Substitutions in a minibinder against a Haloferula tetratricopeptide repeat protein

The target was a tetratricopeptide repeat protein from Haloferula, with the sequence: MNEQVAKQVLAVQGYVELGLLSDAEEELNSIDPNLDVAGMLRCDLYSRQSKWPEMRELAERLARQSPQNSQWWISWAYAVRRIESVDAAREILVEARESHPDEPIIVYNLACYASVSENYDEARELLDQAIALDAVCKEMAAKDDDLKPLFQE

The starting minibinder had the sequence: MDEELLKELLEELAEKLEEELGSKYVVQILAAPSGDPDLYKVKIVVARVGDPGSLGSYVFELNKEKDEEDIEDEEEIEEIIEIVKEVIKEL

Co-folded model of the target and the binder:
């Protein structure tokens, strides 16, 4: 089972890289949905399919069941931004940050939300904090439409 | 080459890769349509067991008109194995 699940995970990831989302979903449907890796792959797949209500439902449930896993919070906020609002997504990540203060992606996404809300001083402070946690965030920010206002004036 | 033969050949390649790479790695080989109707796109995916961030891959194209001897050629298999070994060094 463990080895077979690993091969199934690889197949899902390989299909996603090939852009074959229907094949990725078919393979994912054969993986035990209670495994953390299955939840991770399902949220990623929902995101690529723009199935935001499905992603929100799954990620919220997983964040409540396993709040120590920061990725469920990140996925939950990601979906909520698309189906509700930036403010609703921000509230999710503000709560997540209390137990995940060193997760750079939470801080980075909060910077994005601040920028979109035109709170540019806050966005710059949050972005600096995210970069201090993980320098990759600097490269991400250079390409992120949400953060463009920070670099234009 | 028909789709069932392709599957059998790719499964054999995966088994040989797993033998060569050892139990520290898991391998999966996928076939997909290419942009060229005469070609299959073949993707080899490899990861270190127990390390979810260790994903590597190698993509090549396979001519649909080739017979099974071209795929089962020991020299071609060895070349693919060496390329995957280079991918693993980056994991």
């Amino acid at each position: 089972m463990n080895e077979q699940v690993a091969k199934q995970v690889l197949a899902v990831q390989g299909y996603v890289e090939l852009g074959l989302l229907s094949d990725a979903e078919e393979e994912l449907n054969s993986i035990d949905p209670n495994l953390d890796v299955a939840g991770m792959l399902r949220c990623d797949l929902y995101s690529r399919q723009s199935k935001w209500p499905e992603m929100r439902e799954l990620a919220e449930r997983l964040a409540r069941q396993s709040p120590q896993n920061s990725q469920w919070w990140i996925s939950w906020a990601y979906a909520v931004r698309r189906i509700e609002s930036v403010d609703a997504a921000r509230e999710i990540l503000v709560e997540a940050r209390e137990s995940h203060p060193d997760e750079p992606i939470i801080v980075y996404n909060l910077a994005c939300y601040a920028s979109v809300s035109e709170n540019y001083d806050e966005a710059r402070e949050l972005l600096d904090q995210a970069i201090a946690l993980d320098a990759v965030c600097k490269e991400m920010a250079a390409k992120d439409d949400d953060l463009k206002p920070l670099f234009q004036e | 080459m028909d789709e069932e033969l392709l599957k059998e050949l790719l499964e054999e390649l995966a088994e040989k890769l797993e033998e060569e790479l050892g139990s520290k790695y898991v391998v999966q080989i996928l076939a997909a349509p290419s942009g060229d109707p005469d070609l299959y796109k073949v993707k080899i995916v490899v990861a270190r067991v127990g390390d979810p961030g260790s994903l590597g891959s190698y993509v090549f194209e396979l001519n649909k008109e080739k017979d099974e001897e071209d795929i089962e050629d020991e020299e071609e298999i060895e070349e693919i194995i060496e390329i995957v070994k280079e991918v693993i060094k980056e994991l």

All structures and binding effects described here were predicted by computation, not measured.

The first candidate, A32Q+V45Q, changed two binder strand residues: Ala32, which lay against target Leu20, and Val45, which touched target Leu10. Computed binding went down, and the starting design remained the reference. No reliable binding pose emerged. Polar glutamines may have suited these leucines poorly, but the two effects could not be separated.

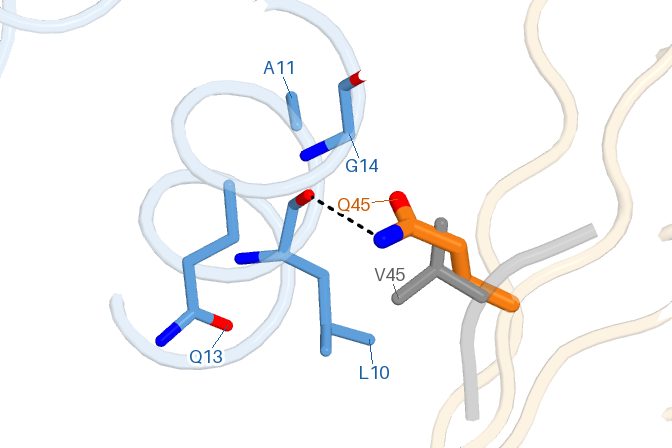
V45Q is shown with the old side chain gray, the new one orange, and target Leu10, Ala11, Gln13 and Gly14 blue. Here and below, any dashes link polar atoms that lie close in one sampled model; the text follows the consensus of the predictions, so the two can differ.

A32Y put an aromatic ring in place of the alanine beside target Leu20. It scored below the reference. The binder could not be placed with confidence, perhaps because this site had little room for a large side chain.

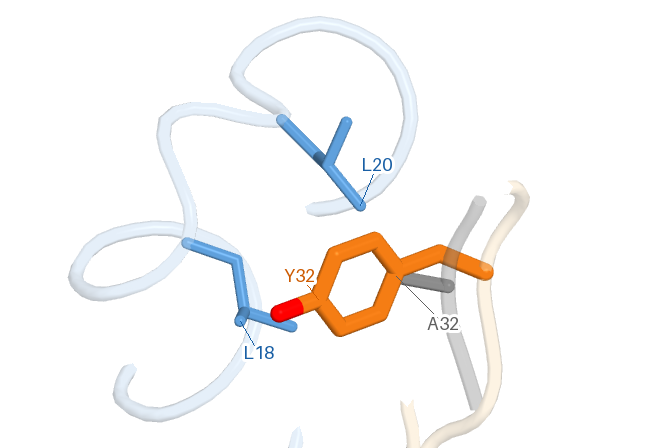
A32Y is shown with target Leu18 and Leu20.

E18D shortened Glu18 in the binder's first helix, which formed a salt bridge with target Lys7 and lay near the like-charged target Glu3. Predicted affinity fell. The pose became uncertain; aspartate keeps the charge but may have lacked the reach for the bridge.

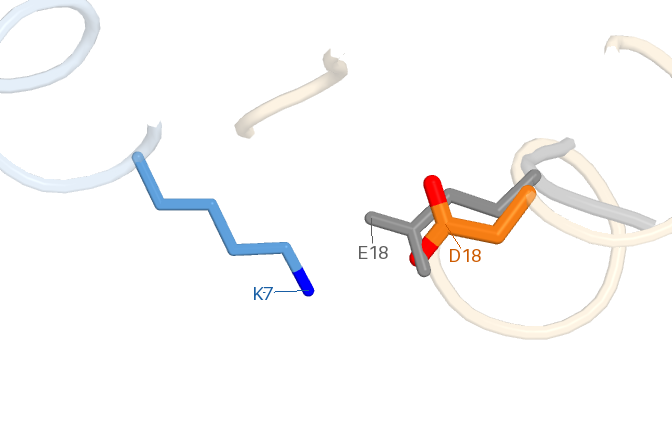
E18D, laid onto the earlier design's pose, is shown with target Lys7.

L30R replaced a first-strand leucine that rested on target Ala11, Gly14 and Tyr15. The candidate scored below the reference and had no well-defined pose. Burying a bulky, charged group on this largely nonpolar patch was probably costly.

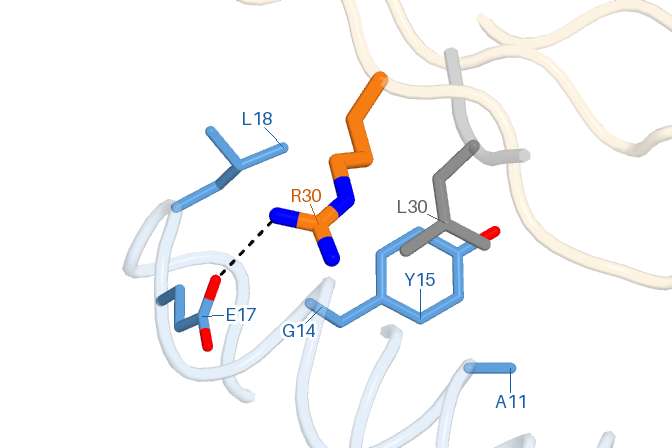
L30R is shown with target Ala11, Gly14, Tyr15, Glu17 and Leu18.

L55F altered a binder loop leucine that touched target Gln13. Predicted affinity rose sharply, and this candidate became the reference. Phe55 contacted target Leu10, Gln13 and Glu17, while binder Pro52 gained target Ala6 and Val9, and binder Ala32 gained target Leu18. The benefit may have come from a better-seated loop more than from the ring itself.

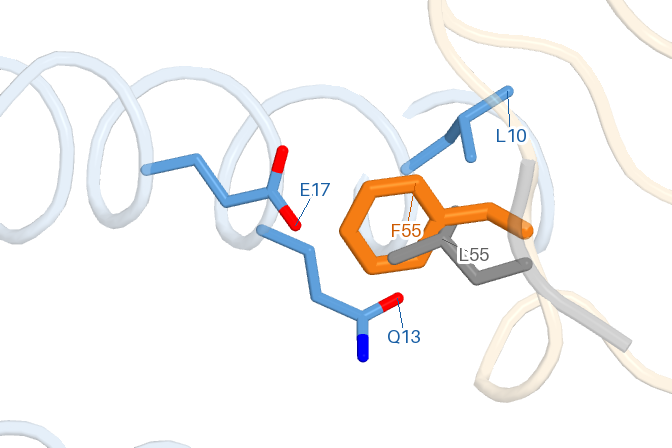
L55F is shown with target Leu10, Gln13 and Glu17.

L30K substituted lysine for binder Leu30, which now lay against target Gly14, Tyr15 and Leu18. Computed binding went down. Lys30 touched target Ala11, Gly14 and Tyr15, and binder Val45 reached target Gly14, but binder Gln28 and Lys43 lost their packing against target Lys7 and Gly14, respectively. In this setting, the rearranged packing apparently did not make up for the leucine.

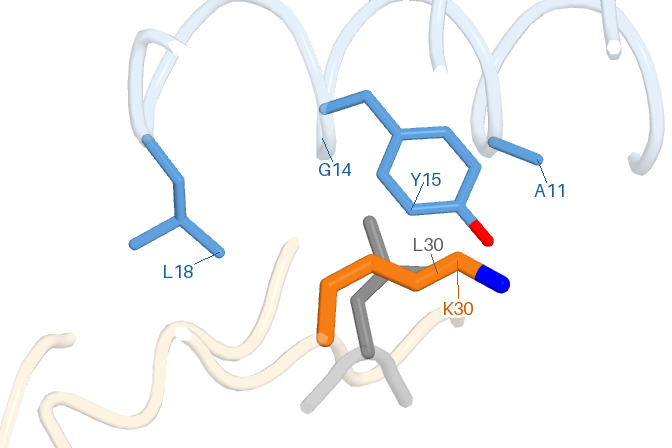
L30K is shown with target Ala11, Gly14, Tyr15 and Leu18.

K41L removed the charge from a second-strand residue that leaned on target Leu18. Predicted affinity was essentially unchanged, and the substitution was not kept. Leu41 made the same contact, suggesting that the lysine's hydrocarbon stem already served as well as a leucine.

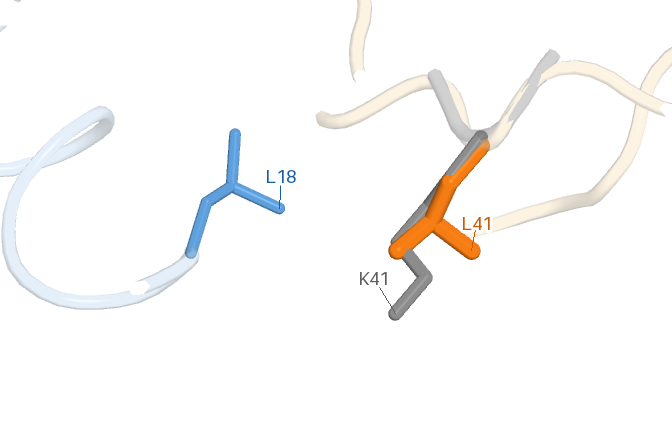
K41L is shown with target Leu18.

Q28M replaced a first-strand glutamine that hydrogen-bonded to the backbone of target Lys7 and lay against target Lys7, Leu10 and Ala11. It scored below the reference. Met28 kept the packing, and binder Val49 gained target Glu3, but the hydrogen bond was gone, which probably explained the decline.

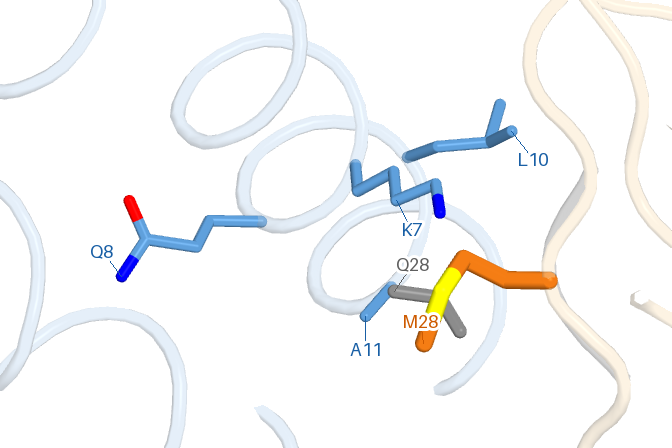
Q28M is shown with target Lys7, Gln8, Leu10 and Ala11.

V46F enlarged a second-strand valine that only grazed target Leu10. Predicted affinity fell. Phe46 engaged the target no further, while binder Pro52 lost target Met1, Ala6 and Val9. The added bulk may have displaced the loop indirectly.

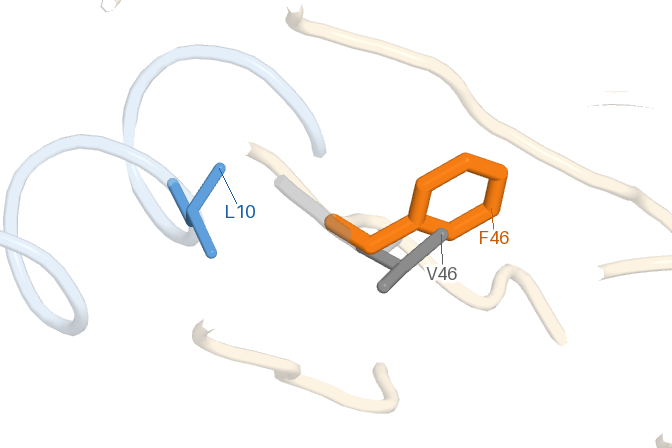
V46F is shown with target Leu10.

F55P exchanged the loop phenylalanine spanning target Leu10, Gln13 and Glu17 for proline. The candidate scored about level with the reference, which retained Phe55. Pro55 touched only target Leu10, so the ring's other contacts seemed dispensable, or proline's rigidity compensated for them.

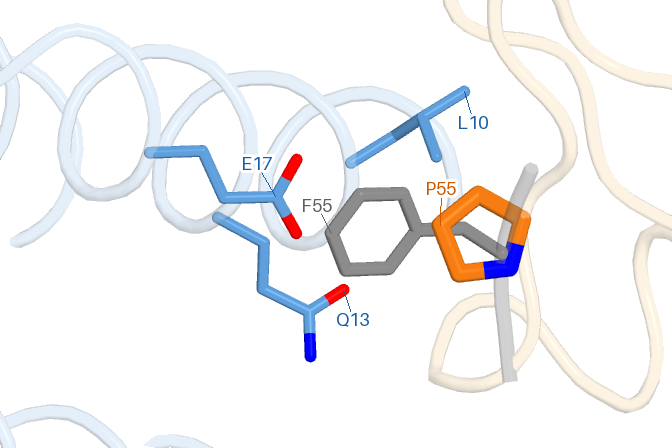
F55P is shown with target Leu10, Gln13 and Glu17.

G53L added a side chain to a loop glycine in marginal contact with target Gln13. Computed binding went up, and the substitution was carried forward. Leu53 reached target Val37 and Met40, probably extending the interface by covering more hydrophobic surface.

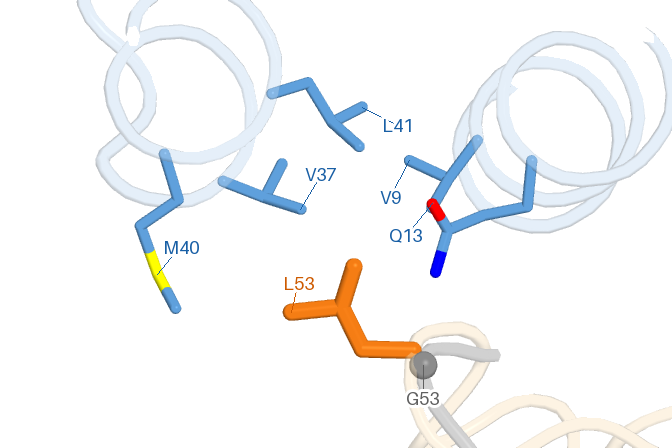
G53L is shown with target Val9, Gln13, Val37, Met40 and Leu41.

P52Q changed the neighboring proline, which sat against target Met1, Ala6 and Val9. Predicted affinity fell steeply. Gln52 kept those partners and added target Leu10 and a backbone hydrogen bond to target Gln13. Binder Val26 gained target Leu10 while binder Phe55 lost it, and binder Gln28 lost its packing against target Lys7. Proline's restraint on the loop may have mattered more than the added contacts.

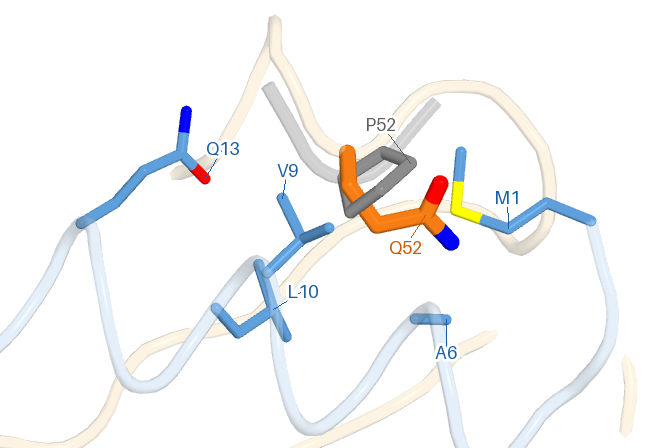
P52Q is shown with target Met1, Ala6, Val9, Leu10 and Gln13.

P52F+E72K replaced the same proline along with a glutamate in the binder's second helix that had no persistent target contact. Computed binding went down. Phe52 made the same contacts as Gln52, and Lys72 found no stable partner. Among other shifts, binder Val27 gained a backbone hydrogen bond to target Lys7, while binder Leu30 and Ala32 lost target Leu18. Losing proline was again a plausible cause, though E72K was not tested alone.

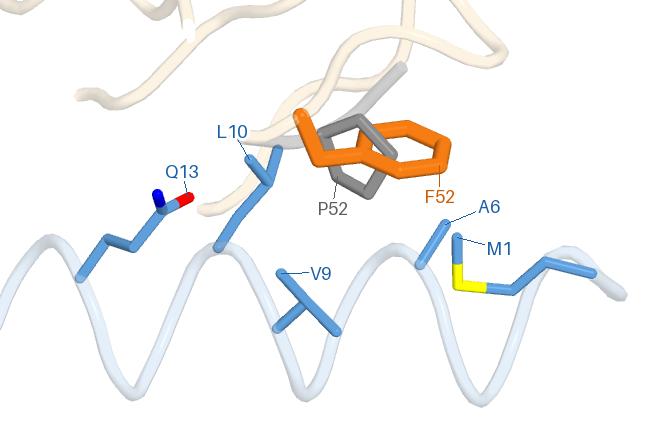
P52F is shown with target Met1, Ala6, Val9, Leu10 and Gln13.

A47N introduced an amide at a second-strand alanine that brushed target Leu10. It scored far below the reference, with no dependable pose. A larger, polar group may have fitted badly beside that leucine or disturbed the strand.

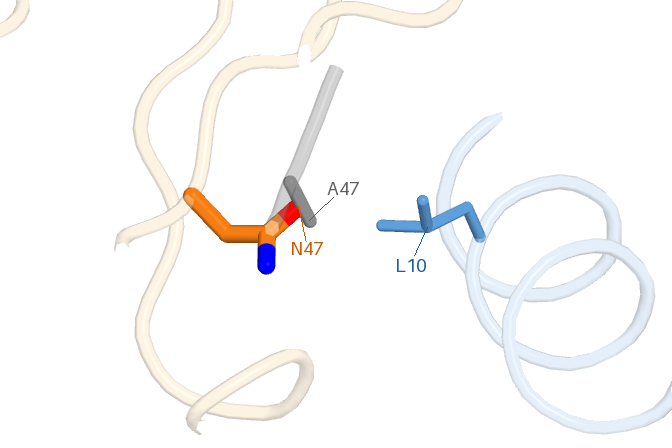
A47N is shown with target Leu10.

L30K+V45L changed binder Leu30, then touching target Ala11, Gly14, Tyr15 and Leu18, and binder Val45, touching target Leu10. Predicted affinity rose, and both substitutions entered the reference. Lys30 kept all of its predecessor's partners except Leu18, and Leu45 spanned target Leu10, Gln13 and Gly14. Binder Glu18 and Val26 gained packing against target Lys7 and Leu10, respectively, while the losses seen with L30K recurred. Since L30K alone had scored below an earlier reference, the longer Leu45 probably helped by filling space over the target helix, although it was never tested separately.

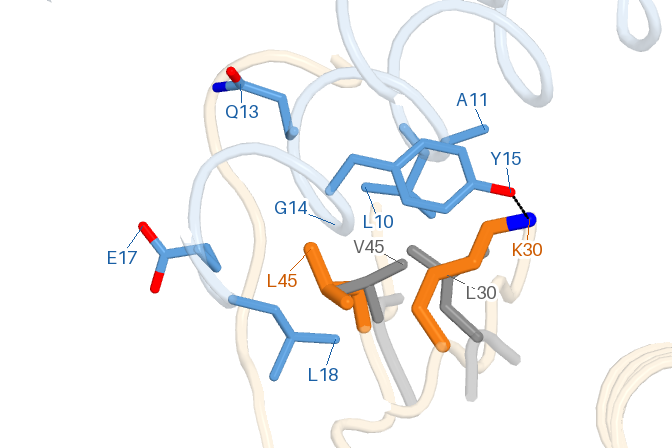
L30K+V45L is shown with target Leu10, Ala11, Gln13, Gly14 and Tyr15.

K30Y placed tyrosine where the binder's lysine lay across target Ala11, Gly14 and Tyr15. Computed binding went down markedly. Tyr30 hydrogen-bonded to the backbone of target Ala11 and touched target Gly14, Tyr15 and Leu18, and binder Val49 gained target Ala6. However, binder Ala32 lost target Leu18 and Leu20, and binder Val26 lost target Leu10. The rigid ring may have propped the strand away from the target.

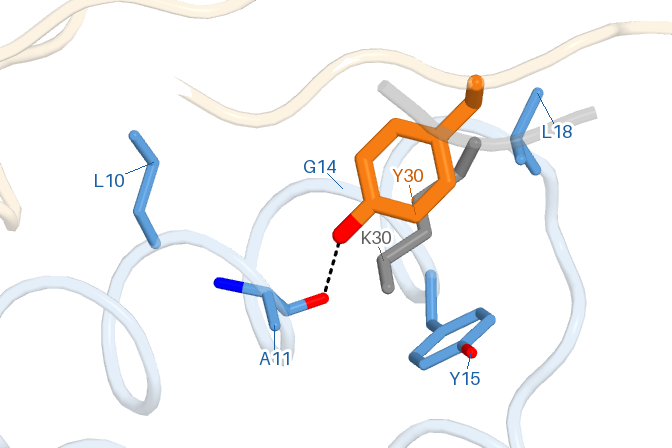
K30Y is shown with target Leu10, Ala11, Gly14, Tyr15 and Leu18.

K30A+K43G truncated that same lysine and binder Lys43, a second-strand residue that touched target Glu17 and Leu18 and formed a salt bridge with the former. The candidate scored below the reference. Ala30 contacted target Gly14 and Leu18, Gly43 scarcely reached target Leu18, and binder Glu18 lost its packing against target Lys7. A new hydrogen bond from binder Ser57 to target Glu17 apparently did not compensate. The missing salt bridge, reduced packing or a more flexible strand could each have contributed.

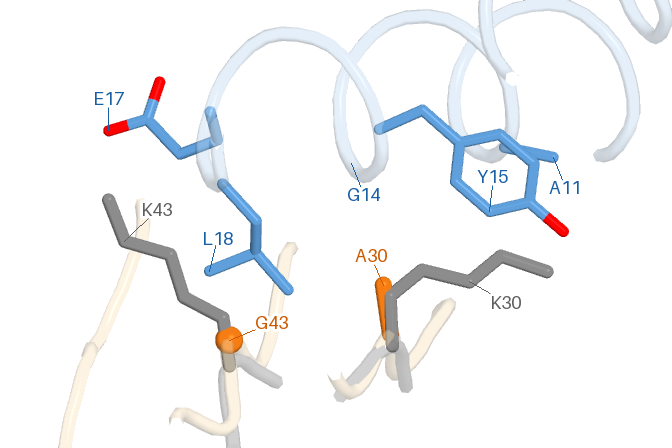
K30A+K43G is shown with target Ala11, Gly14, Tyr15, Glu17 and Leu18.

The best design carried L30K+V45L+G53L+L55F, had a confidently modelled interface and scored far above the start. Its sequence was: MDEELLKELLEELAEKLEEELGSKYVVQIKAAPSGDPDLYKVKILVARVGDPLSFGSYVFELNKEKDEEDIEDEEEIEEIIEIVKEVIKEL

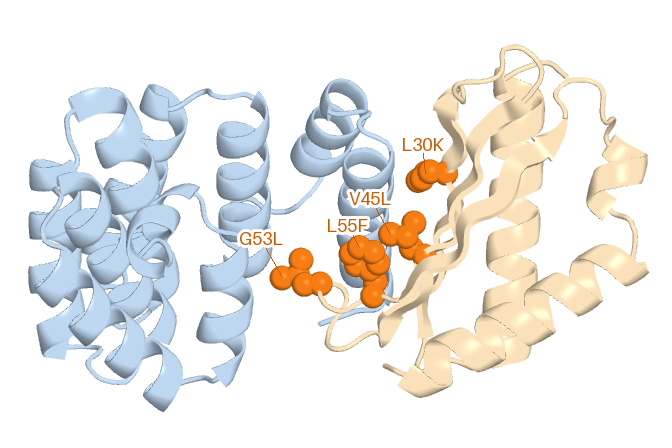
The final complex is shown with the target pale blue, the binder pale orange and the side chains that differ from the start as orange spheres.

Overall, the predictions favored a binder that laid two strands along the target helix from Ala6 to Leu18, with a hydrophobic loop alongside. In that binder loop they favored proline at 52, leucine at 53 (finally against target Val9, Val37 and Leu41), and phenylalanine or proline at 55, against target Leu10. On the binder's strands, nonpolar Val26 and Leu45 also covered target Leu10, small alanines suited 32 and 47, and lysine and leucine served equally at 41. Lysine at 30 was favored only together with Leu45.

The polar contacts worth retaining appeared to be binder Glu18 with target Lys7, binder Gln28 with that lysine's backbone and, less certainly, binder Lys43 with target Glu17. The predictions disfavored arginine or tyrosine at binder position 30, aromatic bulk at 32 or 46, asparagine at 47, and replacement of Pro52, even when the new residue made additional contacts.